The target is the ATP synthase F1 complex delta/epsilon subunit N-terminal domain-containing protein from Candidatus Woesebacteria.

Target sequence: MKPQGLYLRVRNREQLVFDGPVKSVTSFNEKGEFDVLPQHANFISLVRRFLAFRDTANQKREIRLDSAIMRVIRGYVDVYLGIKK

Starting minibinder sequence: ELSLEELFKLNPDFKEAFKFAFRKFAKENGIDIEIEESEDPEFFSVFFGDDLSEEAIDPLVDVFDKVIEYLEKNQ

Predicted starting complex, target first:
């Protein structure tokens, strides 16, 4: 079932850090700070510095990133923390 | 022509392995991709065209998972 907004899953090697519907996701890549919105294109990006998101209760959360890989496909956002070059 | 597994064994550079894996995926599935890079060698993005079909999603996730597995083993 596709979400009307975004669905975010954030994990590292040990555990799932977040798993739930969100209104928006913001991070940082080669073009600088960017937002992922429900109608965004399908893409995969290396991201760093931060991952910020708002849940459906409009609470803002932020996770500091060293380096991570983000996959955005049809409103599903998967972020894998702790990726090294 | 190298397989994905052979490429991963020969190429320890995450960025190059990532780029090659997704270019190979795109060629095998007849999908246009755009890779964007910056002056920072640690950053790049792969954009998939509007023609990304439902049938291509499972193969895409499989390639992505294999890239992640490779990187975790080498880091």

None of these binders has been made or tested, so every structure and binding effect is a prediction.

True or false: p.Leu52Phe, p.Glu72Asp and p.Gln75Asp together would favor binding relative to the starting design, the first baseline. Binder Leu52 rests against target Asn42, Glu72 forms a backbone hydrogen bond with target Arg13, and Gln75 touches target Lys84.

False; they are predicted to disfavor it strongly, and the baseline stays. No reliable bound arrangement emerges. Shorter side chains at the binder's tail may lose reach, but no single mutation can be blamed.

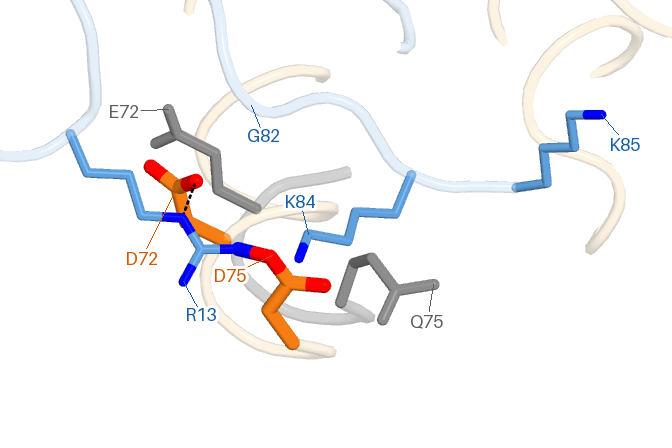
Binder p.Glu72Asp and p.Gln75Asp near target Arg13, Gly82, Lys84 and Lys85, with old side chains gray, new ones orange and target residues blue. Throughout, dashed lines are the polar contacts of just the one model drawn; some don't hold up in repeat predictions, and the text doesn't count them.

How would p.Phe47Tyr change the interaction? Binder Phe47, on the second strand, lies against target Phe43.

It is predicted to strengthen it, and this variant becomes the baseline. Tyr47 keeps that contact, touches target Lys31 and hydrogen-bonds to target Asn29 and Glu30. The added hydroxyl probably anchors the ring to these polar neighbors, outweighing losses elsewhere that include the salt bridge from binder Glu36 to target Lys31.

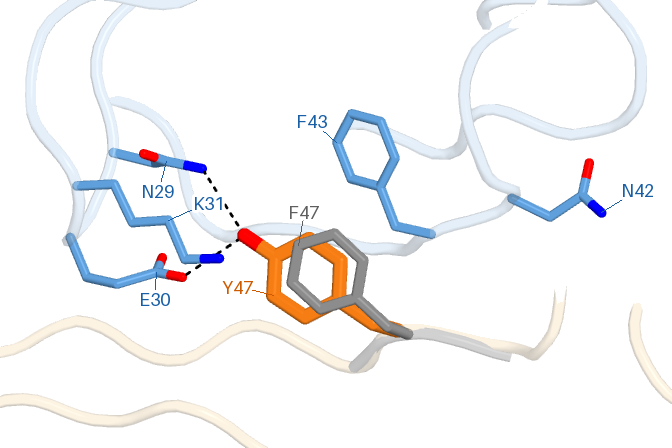
Binder p.Phe47Tyr with target Asn29, Glu30, Lys31 and Phe43.

Would combining p.Phe43Arg, p.Phe64Leu and p.Ile68Trp mature affinity? Binder Phe43, in a loop, contacts target Phe28, Asn29, Glu30 and Arg48. On the third helix, Phe64 covers target Ile44, Ile69, Arg71 and Tyr80, while Ile68 meets target Ile69 and Tyr80.

No, predicted affinity erodes sharply, and the mutations are dropped. The binder finds no dependable placement. Arginine could be repelled by target Arg48, or tryptophan could crowd the helix face; this step cannot separate the causes.

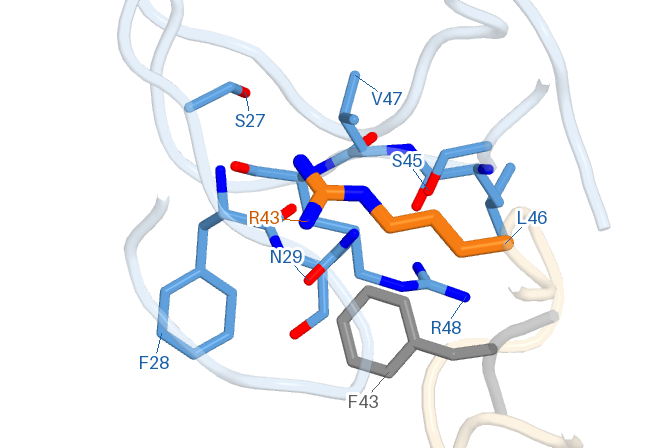
Binder p.Phe43Arg, overlaid on the earlier design's pose, near target Phe28, Asn29, Leu46 and Arg48.

Should p.Phe14Pro with p.Phe44Val and p.Phe64Val be considered a gain-of-binding variant? Binder Phe14, on the second helix, touches target Ile69. Phe44 contacts target Leu46 through both ring and backbone, and Phe64 spans target Ile44, Ile69, Arg71 and Tyr80.

Yes, it gains predicted binding, and all three mutations enter the baseline. Pro14 has no lasting target contact, Val44 keeps the backbone hydrogen bonding, and Val64 retains target Ile44 and Arg71. Binder Leu71 now reaches target Ile69. Removing bulky rings may let the binder settle better, though the contacts do not explain the gain or single out a mutation.

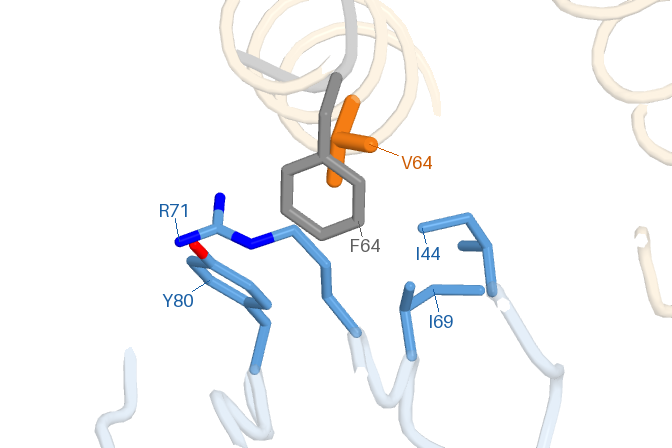
Binder p.Phe64Val with target Ile44, Ile69, Arg71 and Tyr80.

True or false: p.Phe43His would favor binding relative to the baseline. Binder Phe43 now sits among target Phe28, Asn29, Glu30, Leu46 and Arg48.

False; modelled binding is much worse, so Phe43 stays. Histidine hydrogen-bonds to target Arg48 but loses target Phe28 and Leu46. The site seems to value hydrophobic contact above an extra polar bond.

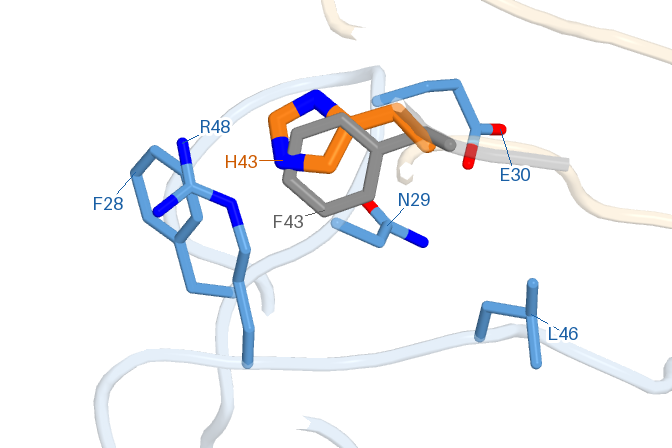
Binder p.Phe43His with target Phe28, Asn29, Glu30, Leu46 and Arg48.

How would p.Tyr47Phe, p.Leu52Ala and p.Glu72Phe together change the interaction? Binder Tyr47 hydrogen-bonds to target Asn29 and Glu30. Leu52 touches target Asn42 and has a backbone hydrogen bond with target Arg74, and Glu72 lies against target Arg13.

They are expected to weaken it greatly, leaving the baseline unchanged. No credible complex is obtained. Giving up the hydroxyl that helped earlier probably contributes, but the other mutations may matter too.

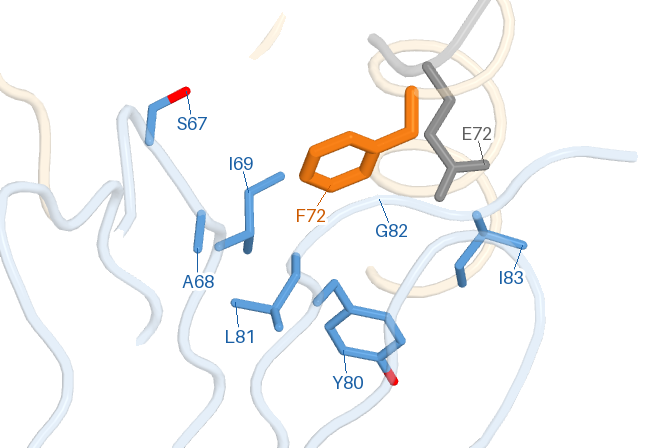
Binder p.Glu72Phe near target Ile69, Tyr80, Gly82 and Ile83.

Would the set p.Glu42Leu, p.Tyr47Arg and p.Glu54Val be an affinity-maturing change? Binder Glu42 has a backbone hydrogen bond with target Arg48, Tyr47 bridges target Phe43 and the Asn29 to Lys31 stretch, and Glu54 forms a salt bridge with target Arg74.

No, computed affinity falls steeply, and the set is discarded. The binding mode becomes uncertain. Removing acids near target arginines while placing a positive charge near target Lys31 plausibly spoils the charge match.

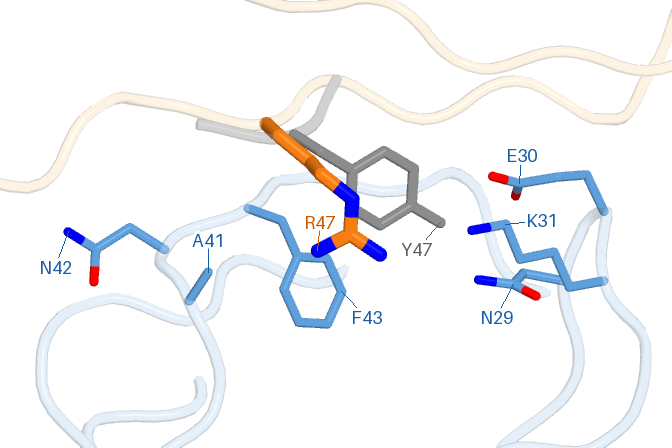
Binder p.Tyr47Arg near target Asn29, Glu30, Lys31 and Phe43.

Should p.Leu60Ser be considered a gain-of-binding variant? Binder Leu60, on the third helix, leans against target Ile73.

No, it loses a great deal of predicted binding, and Leu60 stays. Serine hydrogen-bonds to target Arg71 but leaves Ile73, while binder Val61 and Val64 lose their hold on that arginine. A small polar group apparently cannot replace the hydrophobic contact that seats this helix.

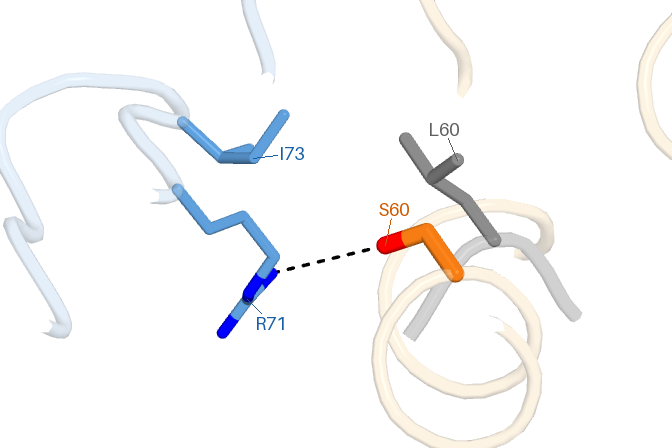
Binder p.Leu60Ser with target Arg71 and Ile73.

True or false: p.Phe22Ile, p.Glu54Trp and p.Gln75Glu together would favor binding. Binder Phe22, on the second helix, contacts target Ile44, and Glu54 pairs with target Arg74. Gln75 hydrogen-bonds to the backbone of target Gly82 and touches target Lys84.

False; the prediction is far worse, and the baseline holds. The binder cannot be placed with any certainty. Losing the ring, the salt bridge or glutamine's hydrogen-bond donor could each contribute.

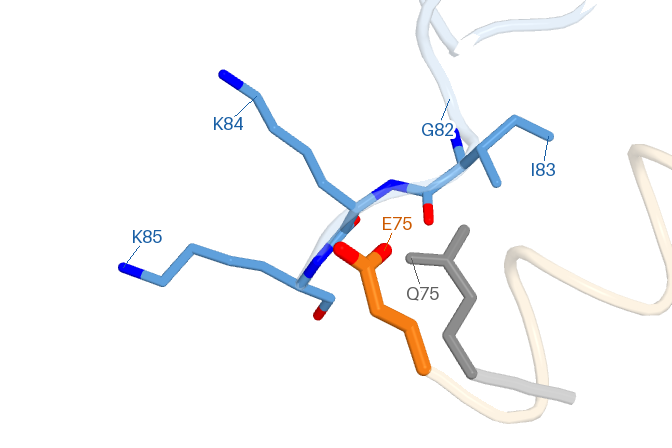
Binder p.Gln75Glu, overlaid on the earlier design's pose, near target Gly82, Ile83, Lys84 and Lys85.

How would p.Asp50Leu change the interaction? Binder Asp50, in the loop after the second strand, makes no consistent contact with the target.

It is predicted to weaken it greatly, so Asp50 stays in this step. Leucine reaches target Ala41, and binder Gly49 gains a backbone hydrogen bond with target Asn42. These added contacts leave the decline unexplained.

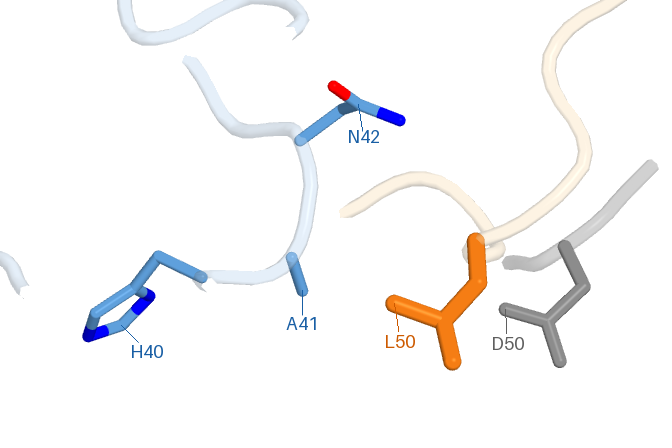
Binder p.Asp50Leu with target His40, Ala41 and Asn42.

Would p.Val61Glu be considered an affinity-maturing change? Binder Val61, on the third helix, rests against target Arg71.

No, predicted affinity stays about flat, and the baseline keeps valine. Glutamate preserves the contact and adds a salt bridge with that arginine. The attraction may only offset the cost of ordering a flexible side chain and stripping away its water.

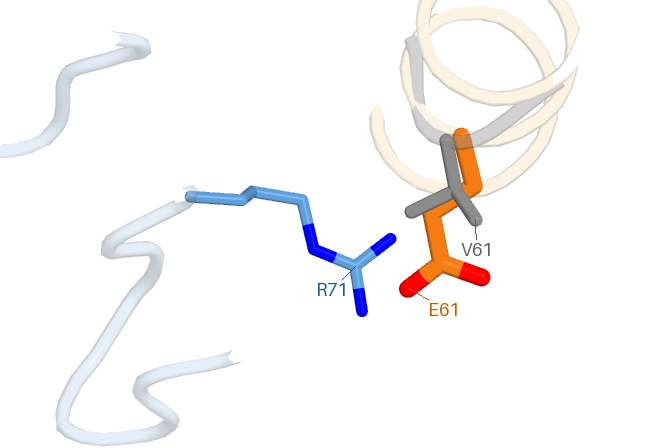
Binder p.Val61Glu with target Arg71.

Should p.Ser53Ala with p.Ile68Met and p.Gln75Tyr be considered a gain-of-binding variant? Binder Ser53 grazes target Arg74, Ile68 meets target Ile69 and Tyr80, and Gln75 engages target Gly82 and Lys84.

No, it loses heavily in modelled binding and is set aside. Ala53 still grazes Arg74, and Met68 extends its contacts to target Gly82 and Ile83. Tyr75 loses the hydrogen bond to Gly82 and only brushes Lys84. The longer methionine may displace the binder's tail, or tyrosine may fit poorly there.

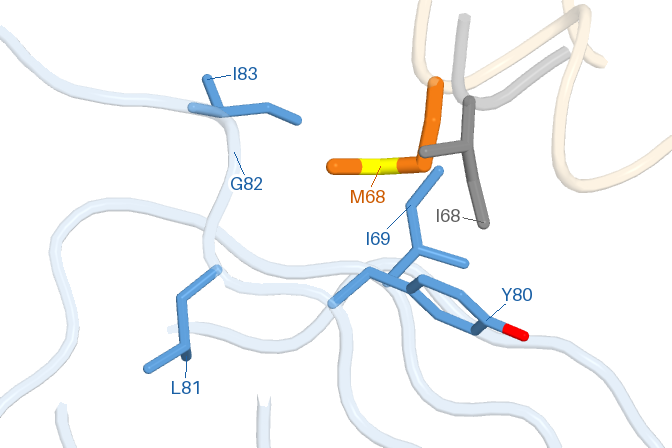
Binder p.Ile68Met with target Ile69, Tyr80, Gly82 and Ile83.

True or false: p.Phe22Tyr, p.Ser45Phe and p.Gln75Met together would favor binding. Binder Phe22 touches target Ile44, binder Ser45 hydrogen-bonds to target Glu30 and Ser45, and Gln75 hydrogen-bonds to target Gly82.

False; they are expected to disfavor it severely, and none is kept. No trustworthy bound structure results. A large ring replacing a small hydrogen-bonding residue amid the paired strands is a plausible cause, although it is never tried alone.

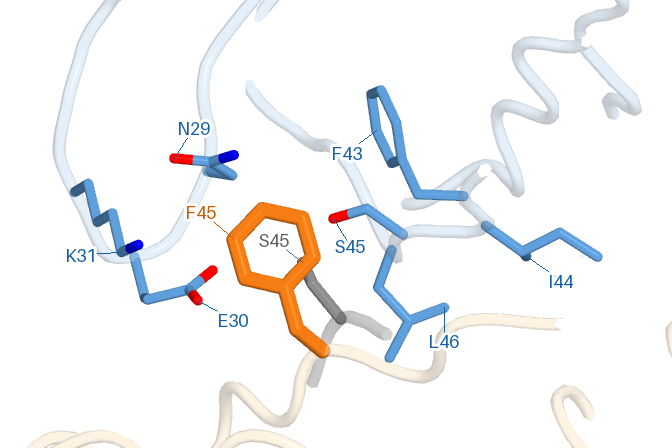
Binder p.Ser45Phe near target Glu30, Phe43, Ser45 and Leu46.

How would p.Phe18Ala, p.Ile57Leu and p.Val61Pro together change the interaction? Binder Phe18, on the second helix, contacts target Ile44. On the third helix, Ile57 meets target Ile73 and Arg74, and Val61 meets target Arg71.

They are predicted to weaken it drastically, so the baseline stands. The docking is left unresolved. Alanine could leave a cavity and proline could distort the helix, so the fold itself may suffer.

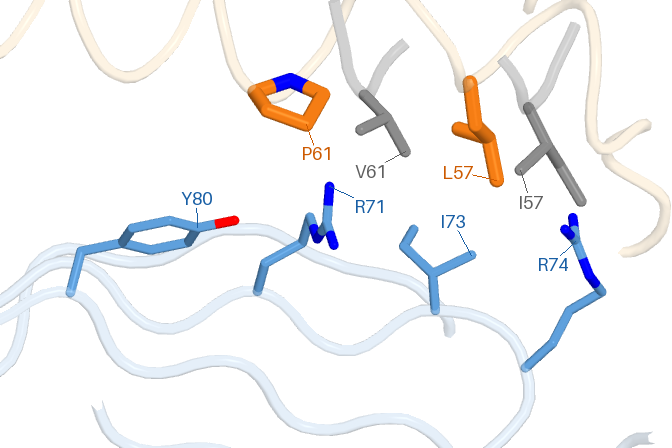
Binder p.Ile57Leu and p.Val61Pro near target Arg71, Ile73, Arg74 and Tyr80.

Would combining p.Phe43Leu, p.Asp50Leu and p.Ile68Val mature affinity? Binder Phe43 contacts target Phe28, Asn29, Glu30, Leu46 and Arg48. Asp50 has no regular target partner, and Ile68 touches target Ile69 and Tyr80.

Yes, predicted affinity improves, and the baseline takes all three mutations. Leu43 keeps target Phe28 and trades Leu46 for Val47, Leu50 touches target Ala41, and Val68 preserves the old contacts. Binder Asp40 also gains a salt bridge with target Arg48. Unlike histidine or arginine, leucine keeps position 43 hydrophobic, which may suit the site. Because p.Asp50Leu fares badly alone, the gain seems to depend on one or both companions.

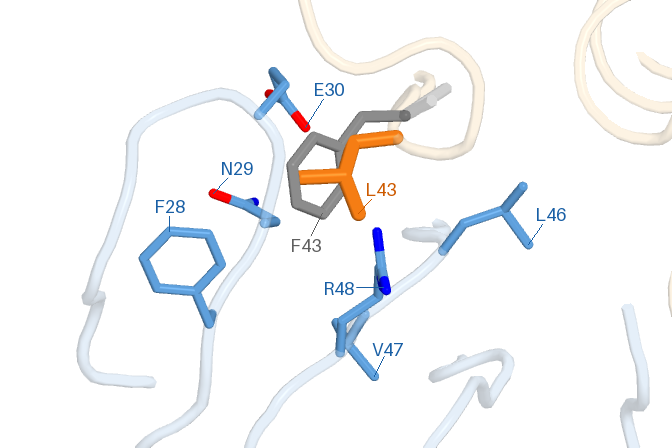
Binder p.Phe43Leu with target Phe28, Asn29, Glu30, Leu46, Val47 and Arg48.

Should p.Phe18Ile with p.Phe48Leu and p.Leu60Ser be considered a gain-of-binding variant? Binder Phe18 now covers target Ile44, Leu46 and Ile69. Phe48 lies against target Asn42 and pairs with its backbone, and Leu60 touches target Ile73.

No, predicted binding drops a long way, and the baseline remains. Ile18 loses target Ile44, Leu48 keeps the backbone pairing but turns toward Ile44, and Ser60 only skims target Arg71 and Ile73. Binder Tyr47 also loses its hydrogen bond to target Glu30. The result agrees with the harm p.Leu60Ser does alone, though the other mutations may add to it.

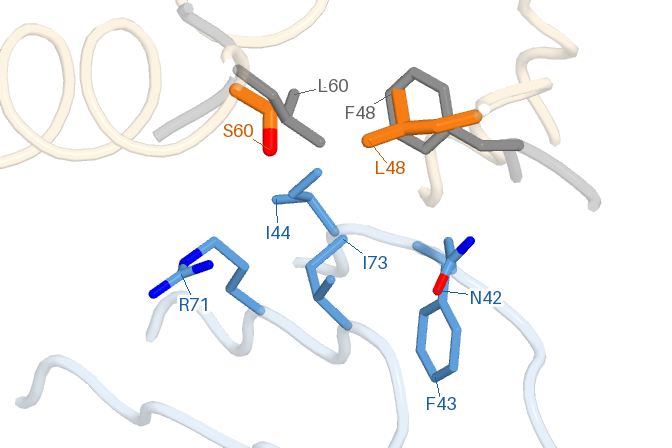
Binder p.Phe48Leu and p.Leu60Ser with target Asn42, Phe43, Ile44, Arg71 and Ile73.

The best design overall carries p.Phe14Pro, p.Phe43Leu, p.Phe44Val, p.Phe47Tyr, p.Asp50Leu, p.Phe64Val and p.Ile68Val. It is predicted to bind far better than the starting design, with a confidently modelled interface.

Its sequence is: ELSLEELFKLNPDPKEAFKFAFRKFAKENGIDIEIEESEDPELVSVYFGLDLSEEAIDPLVDVVDKVVEYLEKNQ

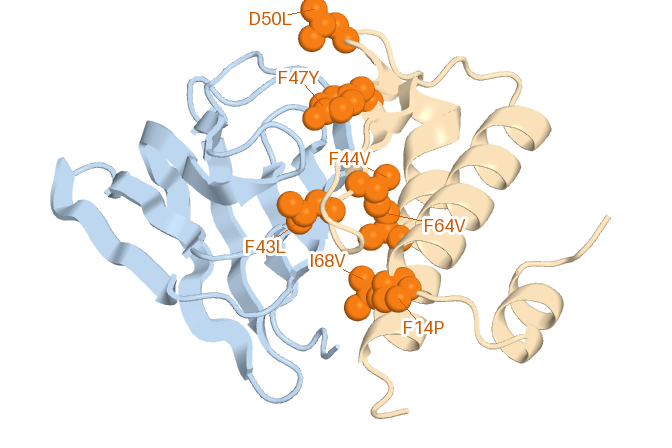
The final complex, with the target pale blue, the binder pale orange and side chains that differ from the start as orange spheres.

The predictions favor a binder whose strand pairs, through the backbones of positions 44, 46 and 48, with target Leu46, Ile44 and Asn42. The best design keeps a small serine at binder position 45 and has tyrosine at 47, joining ring contact on target Phe43 with hydrogen bonds to target Asn29 and Glu30. Binder position 43 appears to need a hydrophobic side chain that reaches target Phe28.

Around the strand, the favored arrangement puts binder Phe18 and Phe22 over target Ile44, and Ile57 and Leu60 over target Ile73. Valines suffice at binder positions 64 and 68, facing target Ile44, Ile69, Arg71 and Tyr80. At the rim, binder Asp40 and Glu42 pair with target Arg48 and Glu54 with target Arg74, although an added salt bridge to target Arg71 brings no predicted gain.

The clearest predicted mistakes are histidine at binder position 43, serine at 60 and leucine at 50 on its own. Combinations placing bulk at 45 or 68, proline at 61 or valine or tryptophan at 54 also fare poorly, with individual blame uncertain. Across this interface, the predictions favor well-fitted hydrophobic contacts, with polar bonds added where those contacts survive.